Q: The target is the phosphopantetheine-binding protein of Streptomyces sp. MUSC 14: MNWDKRFEELLREYLPFLGADVPLEDDTDLRVSGLDSLGAVELLGSLEGAYGIHFVDDVLTLDTFATPAALWQTMTRLQQKKAA

The starting antibody Fv, numbered sequentially along each chain, is: VH: EVQLAESGGGLVQPGGSLRLSCAASGFTISTRSSHWVRQVTGNGLEWVSTISRSGIILYSDSVKGRFTVSRENAKNALFLQINGLRAGDTAVYYCARGLGPSSSALDLWGRGTLVTVSS VL: DIQMTQSPSSLSASLGDRVTITCRASQTVYFPLNWYQQKPGKAPKLLIYGTSRLQIGVPSRFSGSGSGTDFTLTISSLQPEDFATYYCQQQGIFKLVTFGQGTRLEIK

This is the structural model for those sequences.
């Protein structure tokens, strides 16, 4: 998955258990890496601001926050729908 | 050092209002999430409200519509306006800080302020 | 909503004992679970965050573990200062935070 540097920087802010030198992989477990419920709410708000998108209820599932790949795929689908 | 201090509790009639204050010292309140948690004497803890670092506001269903949380950065303080008070709102009210930038794990607590709603 | 049930609600134990307190959730807990200690007349103090991580300044005799619906706080060798009430805290999806009802630990 080829997310940009901005996405990774925003995401890492809410992953306190993931060391700065540890690579963020497609399948990194975000919850094990320290993402909690308020962190997830804050992260969504940051992504909305940075990428000009709006997360709607039907895309916000527990699976959405499982991995960086899942979150990035959800976000890019929302960007593509807005542009279309 | 690093502290939170609540004030504004007291005795109030049912249907009345109070404004609780929480002063932060030793850190800047806007750099972290801020929370209100209450505790009925002899009972457990109940989350009341959250203001995230970026200003997202959340309320428990038990207080939604009656309570208003706010943060005043110039005063380095958190506030809770509590309206329409009823017997079930009698509790010690704590303000608390989230771990890291925004978290539900509460790493700093005030000493609490007692709100008593008379019967 | 998710209900958290702590077991036991109270217990008496001797100094040096290994003490285990559990939290059981009514549904799978998706985000990390936290634990707090509260002494009489004092505010709660964060002990464990991220299910198993010790908060700074917390002695290594405390440990946390668990996943899904079952979570455990363990004190490996009970000390006099551990006499307190312990609360777990779960995090709901996006807005609901729930504490367990508490476990009161008394020294025998």
């Amino acid at each position: 998955m080829n997310w940009d540097k901005r996405f990774e920087e925003l995401l890492r802010e809410y992953l306190p258990f993931l060391g700065a030198d540890v690579p963020l992989e497609d399948d990194t477990d975000l919850r094990v890496s320290g993402l909690d419920s308020l962190g997830a709410v804050e992260l969504l708000g940051s992504l909305e601001g940075a990428y000009g998108i709006h997360f709607v209820d039907d895309v916000l599932t527990l699976d959405t926050f499982a991995t960086p790949a899942a979150l990035w795929q959800t976000m890019t689908r929302l960007q593509q729908k807005k542009a279309a | 050092e690093v502290q939170l201090a609540e004030s504004g509790g007291g005795l109030v009639q049912p249907g009345g209002s109070l404004r609780l204050s929480c002063a932060a010292s030793g850190f800047t309140i806007s750099t972290r999430s801020s929370h209100w948690v209450r505790q009925v004497t002899g009972n457990g803890l109940e989350w009341v409200s959250t203001i995230s670092r970026s200003g997202i506001i959340l309320y428990s269903d038990s207080v939604k519509g009656r309570f208003t949380v706010s943060r005043e950065n110039a005063k380095n303080a958190l506030f809770l306006q509590i309206n329409g008070l009823r017997a079930g709102d009698t509790a010690v009210y704590y303000c608390a800080r989230g771990l890291g930038p925004s978290s539900s794990a509460l790493d700093l607590w005030g000493r609490g302020t007692l709100v008593t709603v008379s019967s | 909503d998710i209900q958290m049930t702590q077991s036991p609600s109270s217990l008496s134990a001797s100094l040096g004992d290994r003490v285990t307190i559990t939290c059981r959730a009514s549904q799978t807990v998706y985000f990390p679970l936290n634990w707090y200690q509260q002494k009489p007349g004092k505010a709660p103090k964060l002990l464990i965050y991220g299910t198993s991580r010790l908060q700074i300044g917390v002695p290594s005799r405390f440990s946390g573990s668990g996943s899904g619906t079952d979570f455990t706080l363990t004190i490996s060798s009970l000390q006099p200062e551990d006499f307190a009430t312990y609360y777990c805290q779960q995090q709901g999806i996006f807005k609901l935070v729930t504490f367990g009802q508490g476990t009161r630990l008394e020294i025998k």

A: All structures and outcomes here are computed, not measured, with each effect judged by comparing predicted interfaces.

Q: What does VL Y30F/F31W do?

A: It is predicted to bind better, and this variant becomes the parent, the design on which further replacements are made. VL F30 gives up the tyrosine's hydrogen bond to the backbone of target L62, but still lies against R31 and L62, reaches F65 and makes a backbone hydrogen bond to R31. VL W31 keeps the phenylalanine's contacts with target R31, L35, D36, S37 and A40, and also reaches F65. Better burial of that aromatic target residue may explain the gain, though neither replacement can be credited alone.

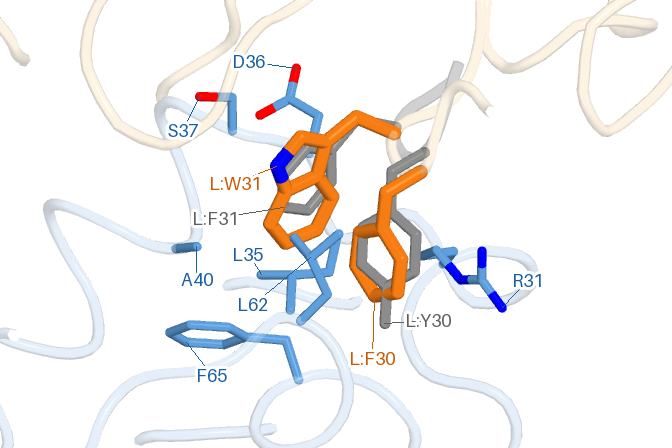
VL Y30F/F31W, with old side chains in gray, new ones in orange and target residues, including R31, L62 and F65, in blue. In every panel, a dashed line is a polar contact in that particular model; the description keeps to bonds found in a majority of the models.

Q: What about VH L58K with VL F30V?

A: That is a predicted loss. VH L58 only grazes target L38, and lysine finds no lasting partner. VL V30 still touches target L62 but no longer packs against R31 or F65, while VL F94 loses target V41 and F65. Valine may be too short to cover this patch.

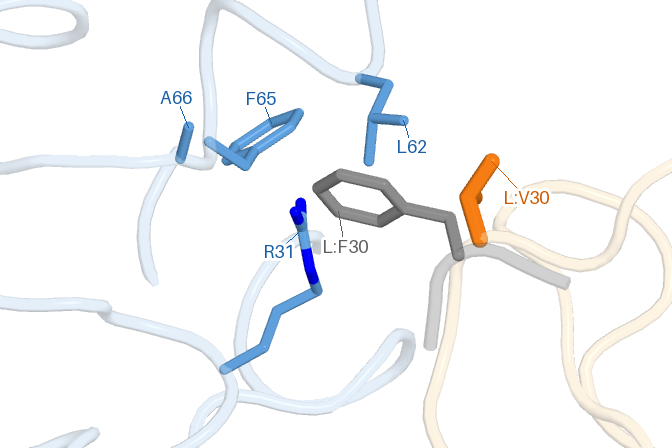
VL F30V beside target R31, L62, F65 and A66.

Q: How does VH S52D/R53H fare?

A: It is predicted to bind far worse. In the parent, VH S52 hydrogen-bonds to target E42, and VH R53 forms salt bridges with target E13 and E42. The variant cannot be placed reliably, so its contacts are unknown. Adding a negative charge and removing a positive one beside two glutamates is a likely cause.

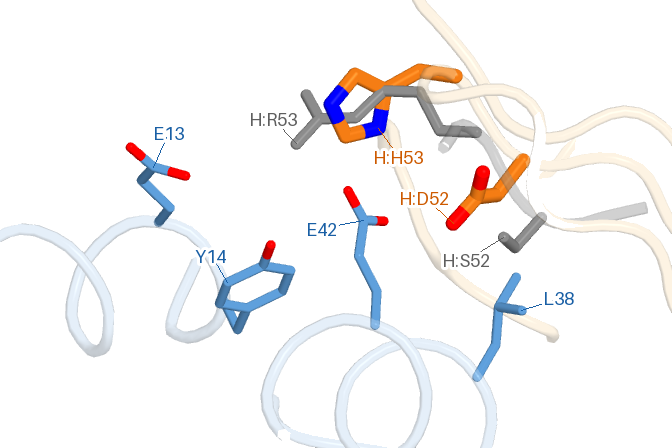
VH S52D/R53H with target E13, Y14, L38 and E42.

Q: And VL W31K/Q91K?

A: The predicted loss is large. The parent's VL W31 spreads across the target from R31 to F65, while VL Q91 rests on target D36 and S37 and hydrogen-bonds to the S37 backbone. No trustworthy binding arrangement emerges with the lysines, whose flexible, charged chains presumably substitute poorly for a broad ring and a neutral amide.

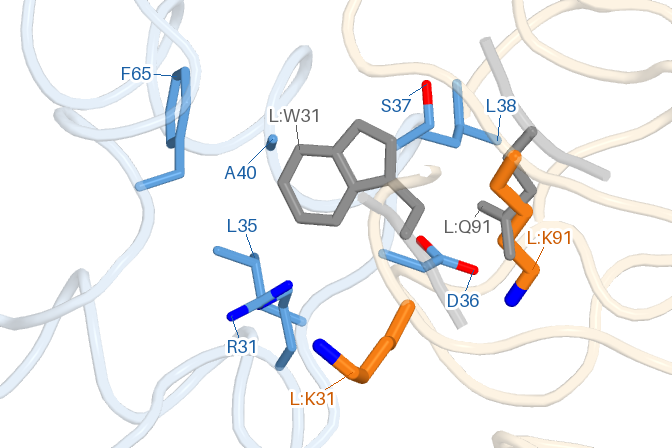
VL W31K/Q91K, with the variant overlaid on the parent's pose, near target R31, D36, S37 and F65.

Q: What happens with VH P101I and VL F30L?

A: The variant is predicted to bind worse. VH I101 packs against target E13, which the proline only brushes. VL L30 keeps target L62 but loses the ring's contacts with R31 and F65, including the backbone hydrogen bond to R31. As with valine, this suggests that being hydrophobic is not enough here, although the VH replacement may contribute.

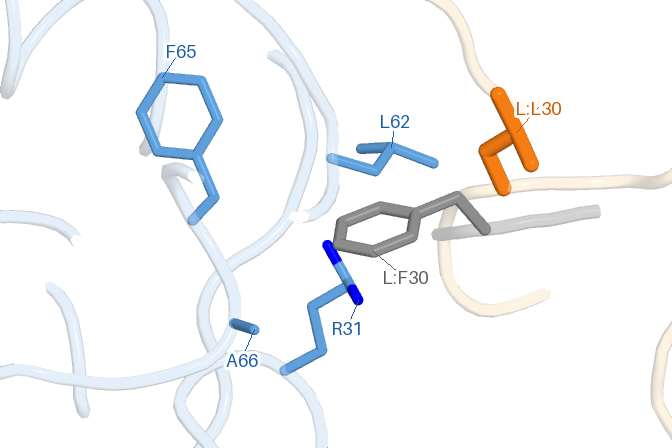
VL F30L next to target R31, L62, F65 and A66.

Q: What is the effect of VH S52R/S102T?

A: A large predicted loss. VH R52 trades the serine's hydrogen bond to target E42 for a salt bridge and adds contact with V41. VH T102 leaves target E42 for Y14 and a backbone hydrogen bond with G39. Meanwhile, VH R53 loses its salt bridge to target E13, and VH S54 loses its hydrogen bonds to E42. The bulky arginine may disrupt a network worth more than its new charge pair.

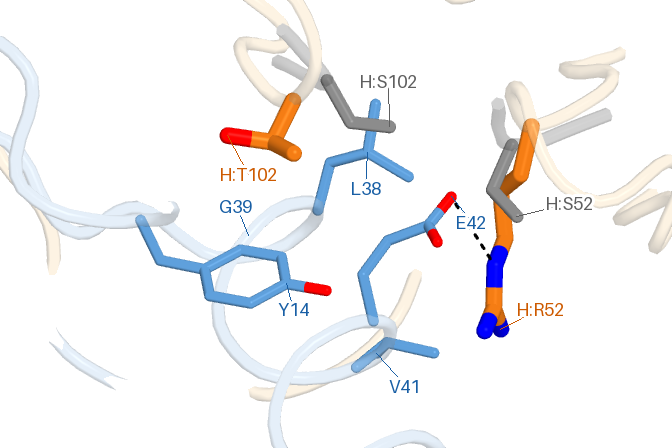
VH S52R/S102T among target Y14, L38, G39, V41 and E42.

Q: What about VH R32N with VL F94Y?

A: Predicted binding is essentially unchanged, and the parent stays. Neither residue at VH 32 holds a contact with the target. VL F94 packs against target V41, L44 and F65 and makes a backbone hydrogen bond to S37, whereas tyrosine only skims L60. The contacts do not explain why giving this up costs so little.

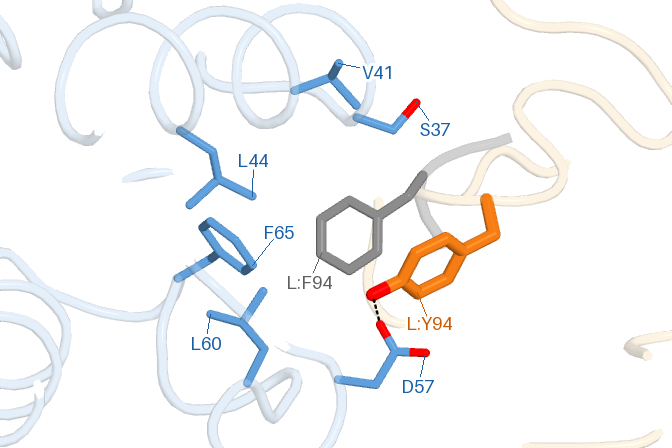
VL F94Y with target S37, V41, L44, L60 and F65.

Q: How does VL F30L/P32R turn out?

A: It is predicted to bind much worse. In the parent, both VL F30 and VL P32 lie against target R31, but the variant has no dependable pose to compare. The earlier variant with VL L30 suffers less, which casts suspicion on the arginine. It could repel target R31, and removing proline could loosen the loop.

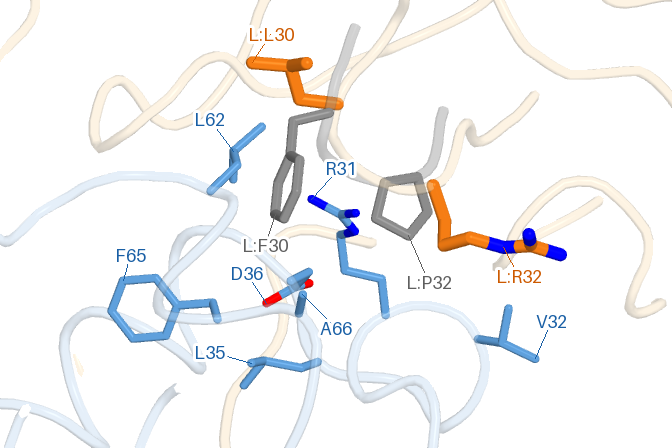
VL F30L/P32R near target R31, D36, L62 and F65.

Q: And VH R53H with VL Q91R?

A: This pair brings a large predicted loss. It removes the VH arginine that pairs with target E13 and E42, along with the VL glutamine that bonds to the backbone of target S37. The modelled placement is too uncertain to show new contacts, and either replacement could be responsible.

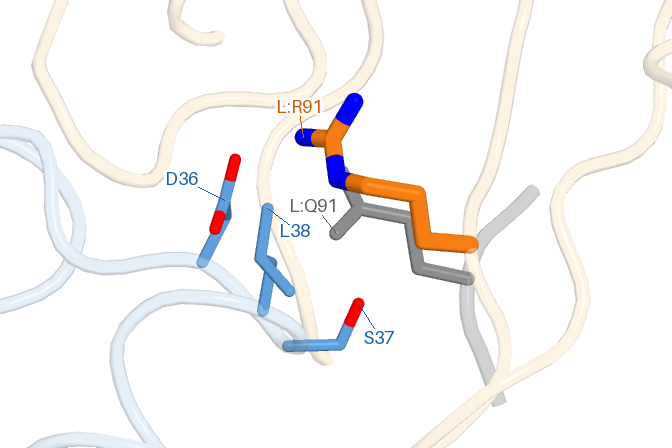
VL Q91R beside target D36, S37 and L38.

Q: What comes of VH L58F with VL G92D?

A: A predicted gain, so both replacements pass into the parent. Where leucine hardly reaches target L38, VH F58 packs against both L38 and V41. VL D92 loses the glycine's backbone hydrogen bond to target S37 and makes only glancing contact there, and VH S104 loses its backbone hydrogen bond to target D36. Fuller coverage of the two hydrophobic helix residues seems the likelier source of the gain, though the replacements are not tested separately.

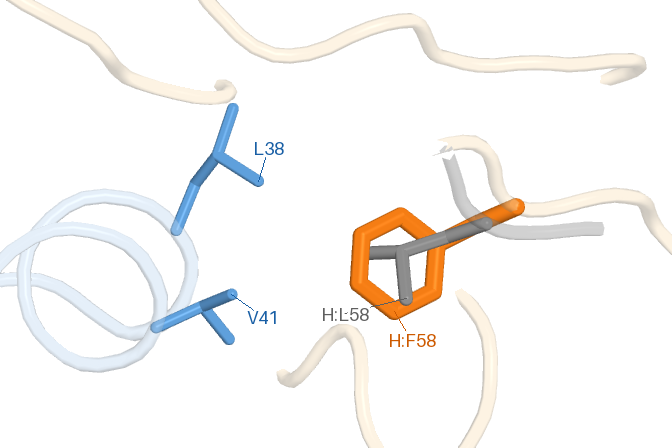
VH L58F with target L38 and V41.

Q: What does VH F58L/S102A do?

A: It is predicted to bind worse. Back as leucine, VH 58 lets go of target L38 and V41. VH A102 keeps target E42 and adds Y14, but lacks the serine's backbone hydrogen bond with G39. VH R53 also loses its bonds to target E13 and Y14. The result fits a useful role for the ring at VH 58 without isolating it.

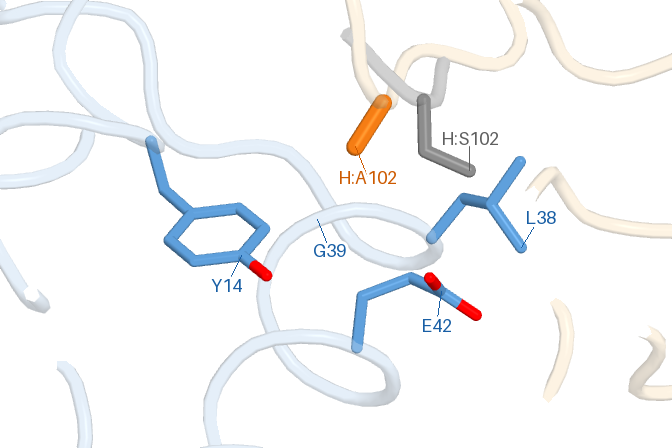
VH S102A near target Y14, L38, G39 and E42.

Q: How about VL W31Q/Q91V?

A: Predicted binding is far worse. Of the tryptophan's wide footprint, VL Q31 retains only target R31. VL V91 still meets target D36, but its side chain cannot make the glutamine's hydrogen bond to the S37 backbone. Losing both surface coverage and a polar anchor probably accounts for the drop.

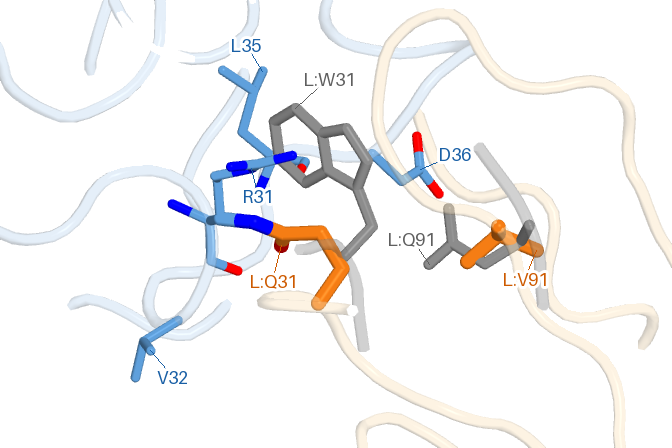
VL W31Q/Q91V, with the parent overlaid on the variant's pose, near target R31, V32, L35 and D36.

Q: What happens with VH S54H and VL W31Y?

A: There is a large predicted loss. VH H54 preserves the serine's hydrogen bonding to target E42 and adds packing there. VL Y31 holds target R31, D36 and S37 but loses L35, A40 and F65, and VL F30 slips off F65 too. Tyrosine may be too small or polar for this nonpolar surface, though a cost from the histidine cannot be excluded.

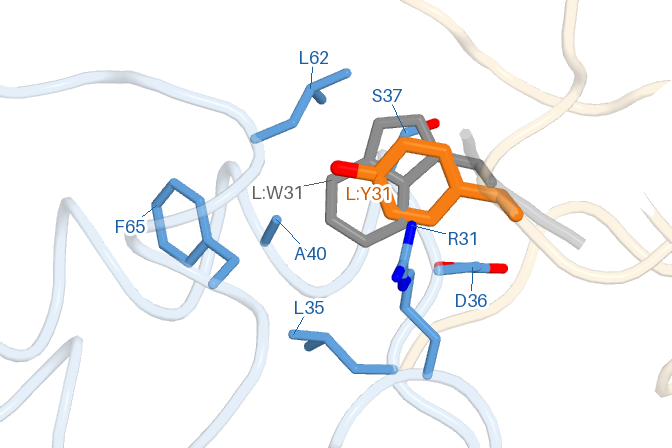
VL W31Y amid target R31, L35, D36, S37, A40 and F65.

Q: And VH S102L with VL F30D?

A: This variant is predicted to bind worse. VH L102 maintains the serine's contacts with target G39 and E42 and adds Y14. VL D30 keeps target L62 and the backbone hydrogen bond to R31, but stops packing against R31 and F65 and forms no salt bridge in return. Target R31 appears better served here by a ring than by an opposite charge.

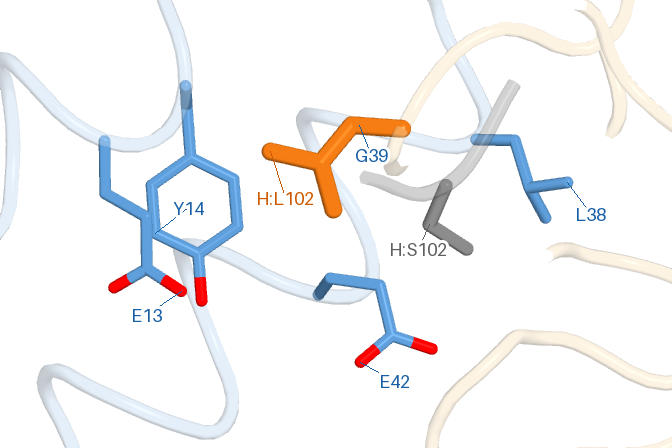
VH S102L with target E13, Y14, L38, G39 and E42.

Q: What is the result of VH S54L/G100P?

A: It is predicted to bind better and becomes the parent. VH L54 keeps the backbone hydrogen bond to target E42 and exchanges the serine's side-chain bond for packing against that residue. Target E42 also gains a salt bridge from VH R53 and contact with VH I56. VH P100, like the glycine, only brushes target P16. A closer fit around E42 or a stiffer CDR-H3 loop could be responsible, and the two cannot be told apart.

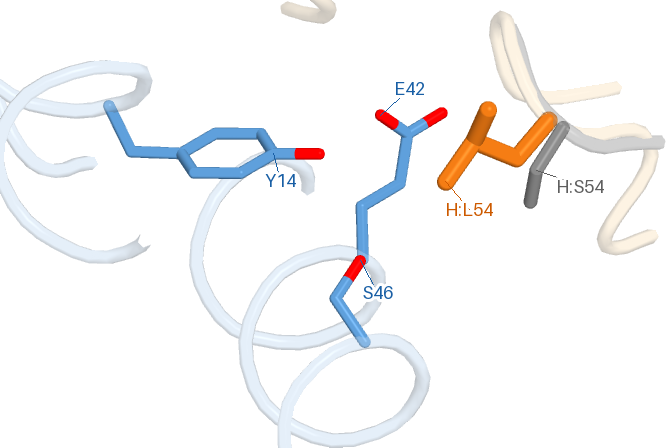
VH S54L beside target Y14, E42 and S46.

Q: Which design is best overall?

A: The one carrying VH S54L/L58F/G100P and VL Y30F/F31W/G92D. It is predicted to bind far better than the start, with a confidently modelled interface. Its sequence is: VH: EVQLAESGGGLVQPGGSLRLSCAASGFTISTRSSHWVRQVTGNGLEWVSTISRLGIIFYSDSVKGRFTVSRENAKNALFLQINGLRAGDTAVYYCARGLPPSSSALDLWGRGTLVTVSS VL: DIQMTQSPSSLSASLGDRVTITCRASQTVFWPLNWYQQKPGKAPKLLIYGTSRLQIGVPSRFSGSGSGTDFTLTISSLQPEDFATYYCQQQDIFKLVTFGQGTRLEIK

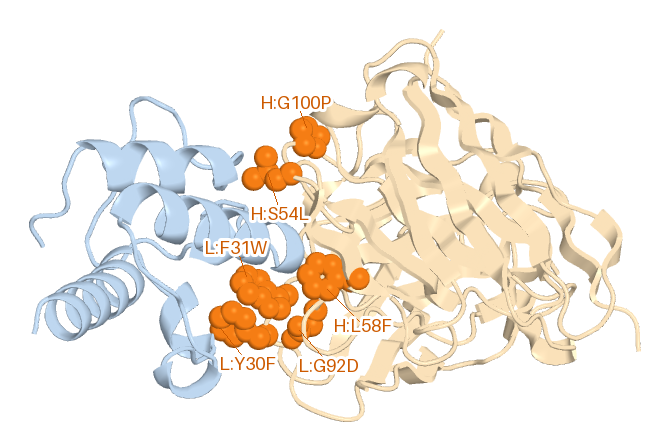
The whole final complex, with the target pale blue, the binder pale orange and side chains that differ from the start as orange spheres.

Q: What does this target want from a binder?

A: The predictions favor aromatic rings over its hydrophobic patches: phenylalanine at VL 30 against target R31, L62 and F65, tryptophan at VL 31 reaching L35, A40 and F65, and phenylalanine at VH 58 over L38 and V41. Around target E13 and E42, they favor arginine at VH 53 beside a small hydrogen-bonding serine at VH 52, with room for leucine at VH 54. They also favor keeping VH S102 by target G39 and E42, VL Q91 by D36 and S37, and VL P32 by R31.

They disfavor smaller or nonaromatic side chains at VL 30 and 31, charged ones at VH 52, histidine at VH 53, and positive charges at VL 32 or 91. Because every variant pairs two replacements, each preference at a single position remains an inference.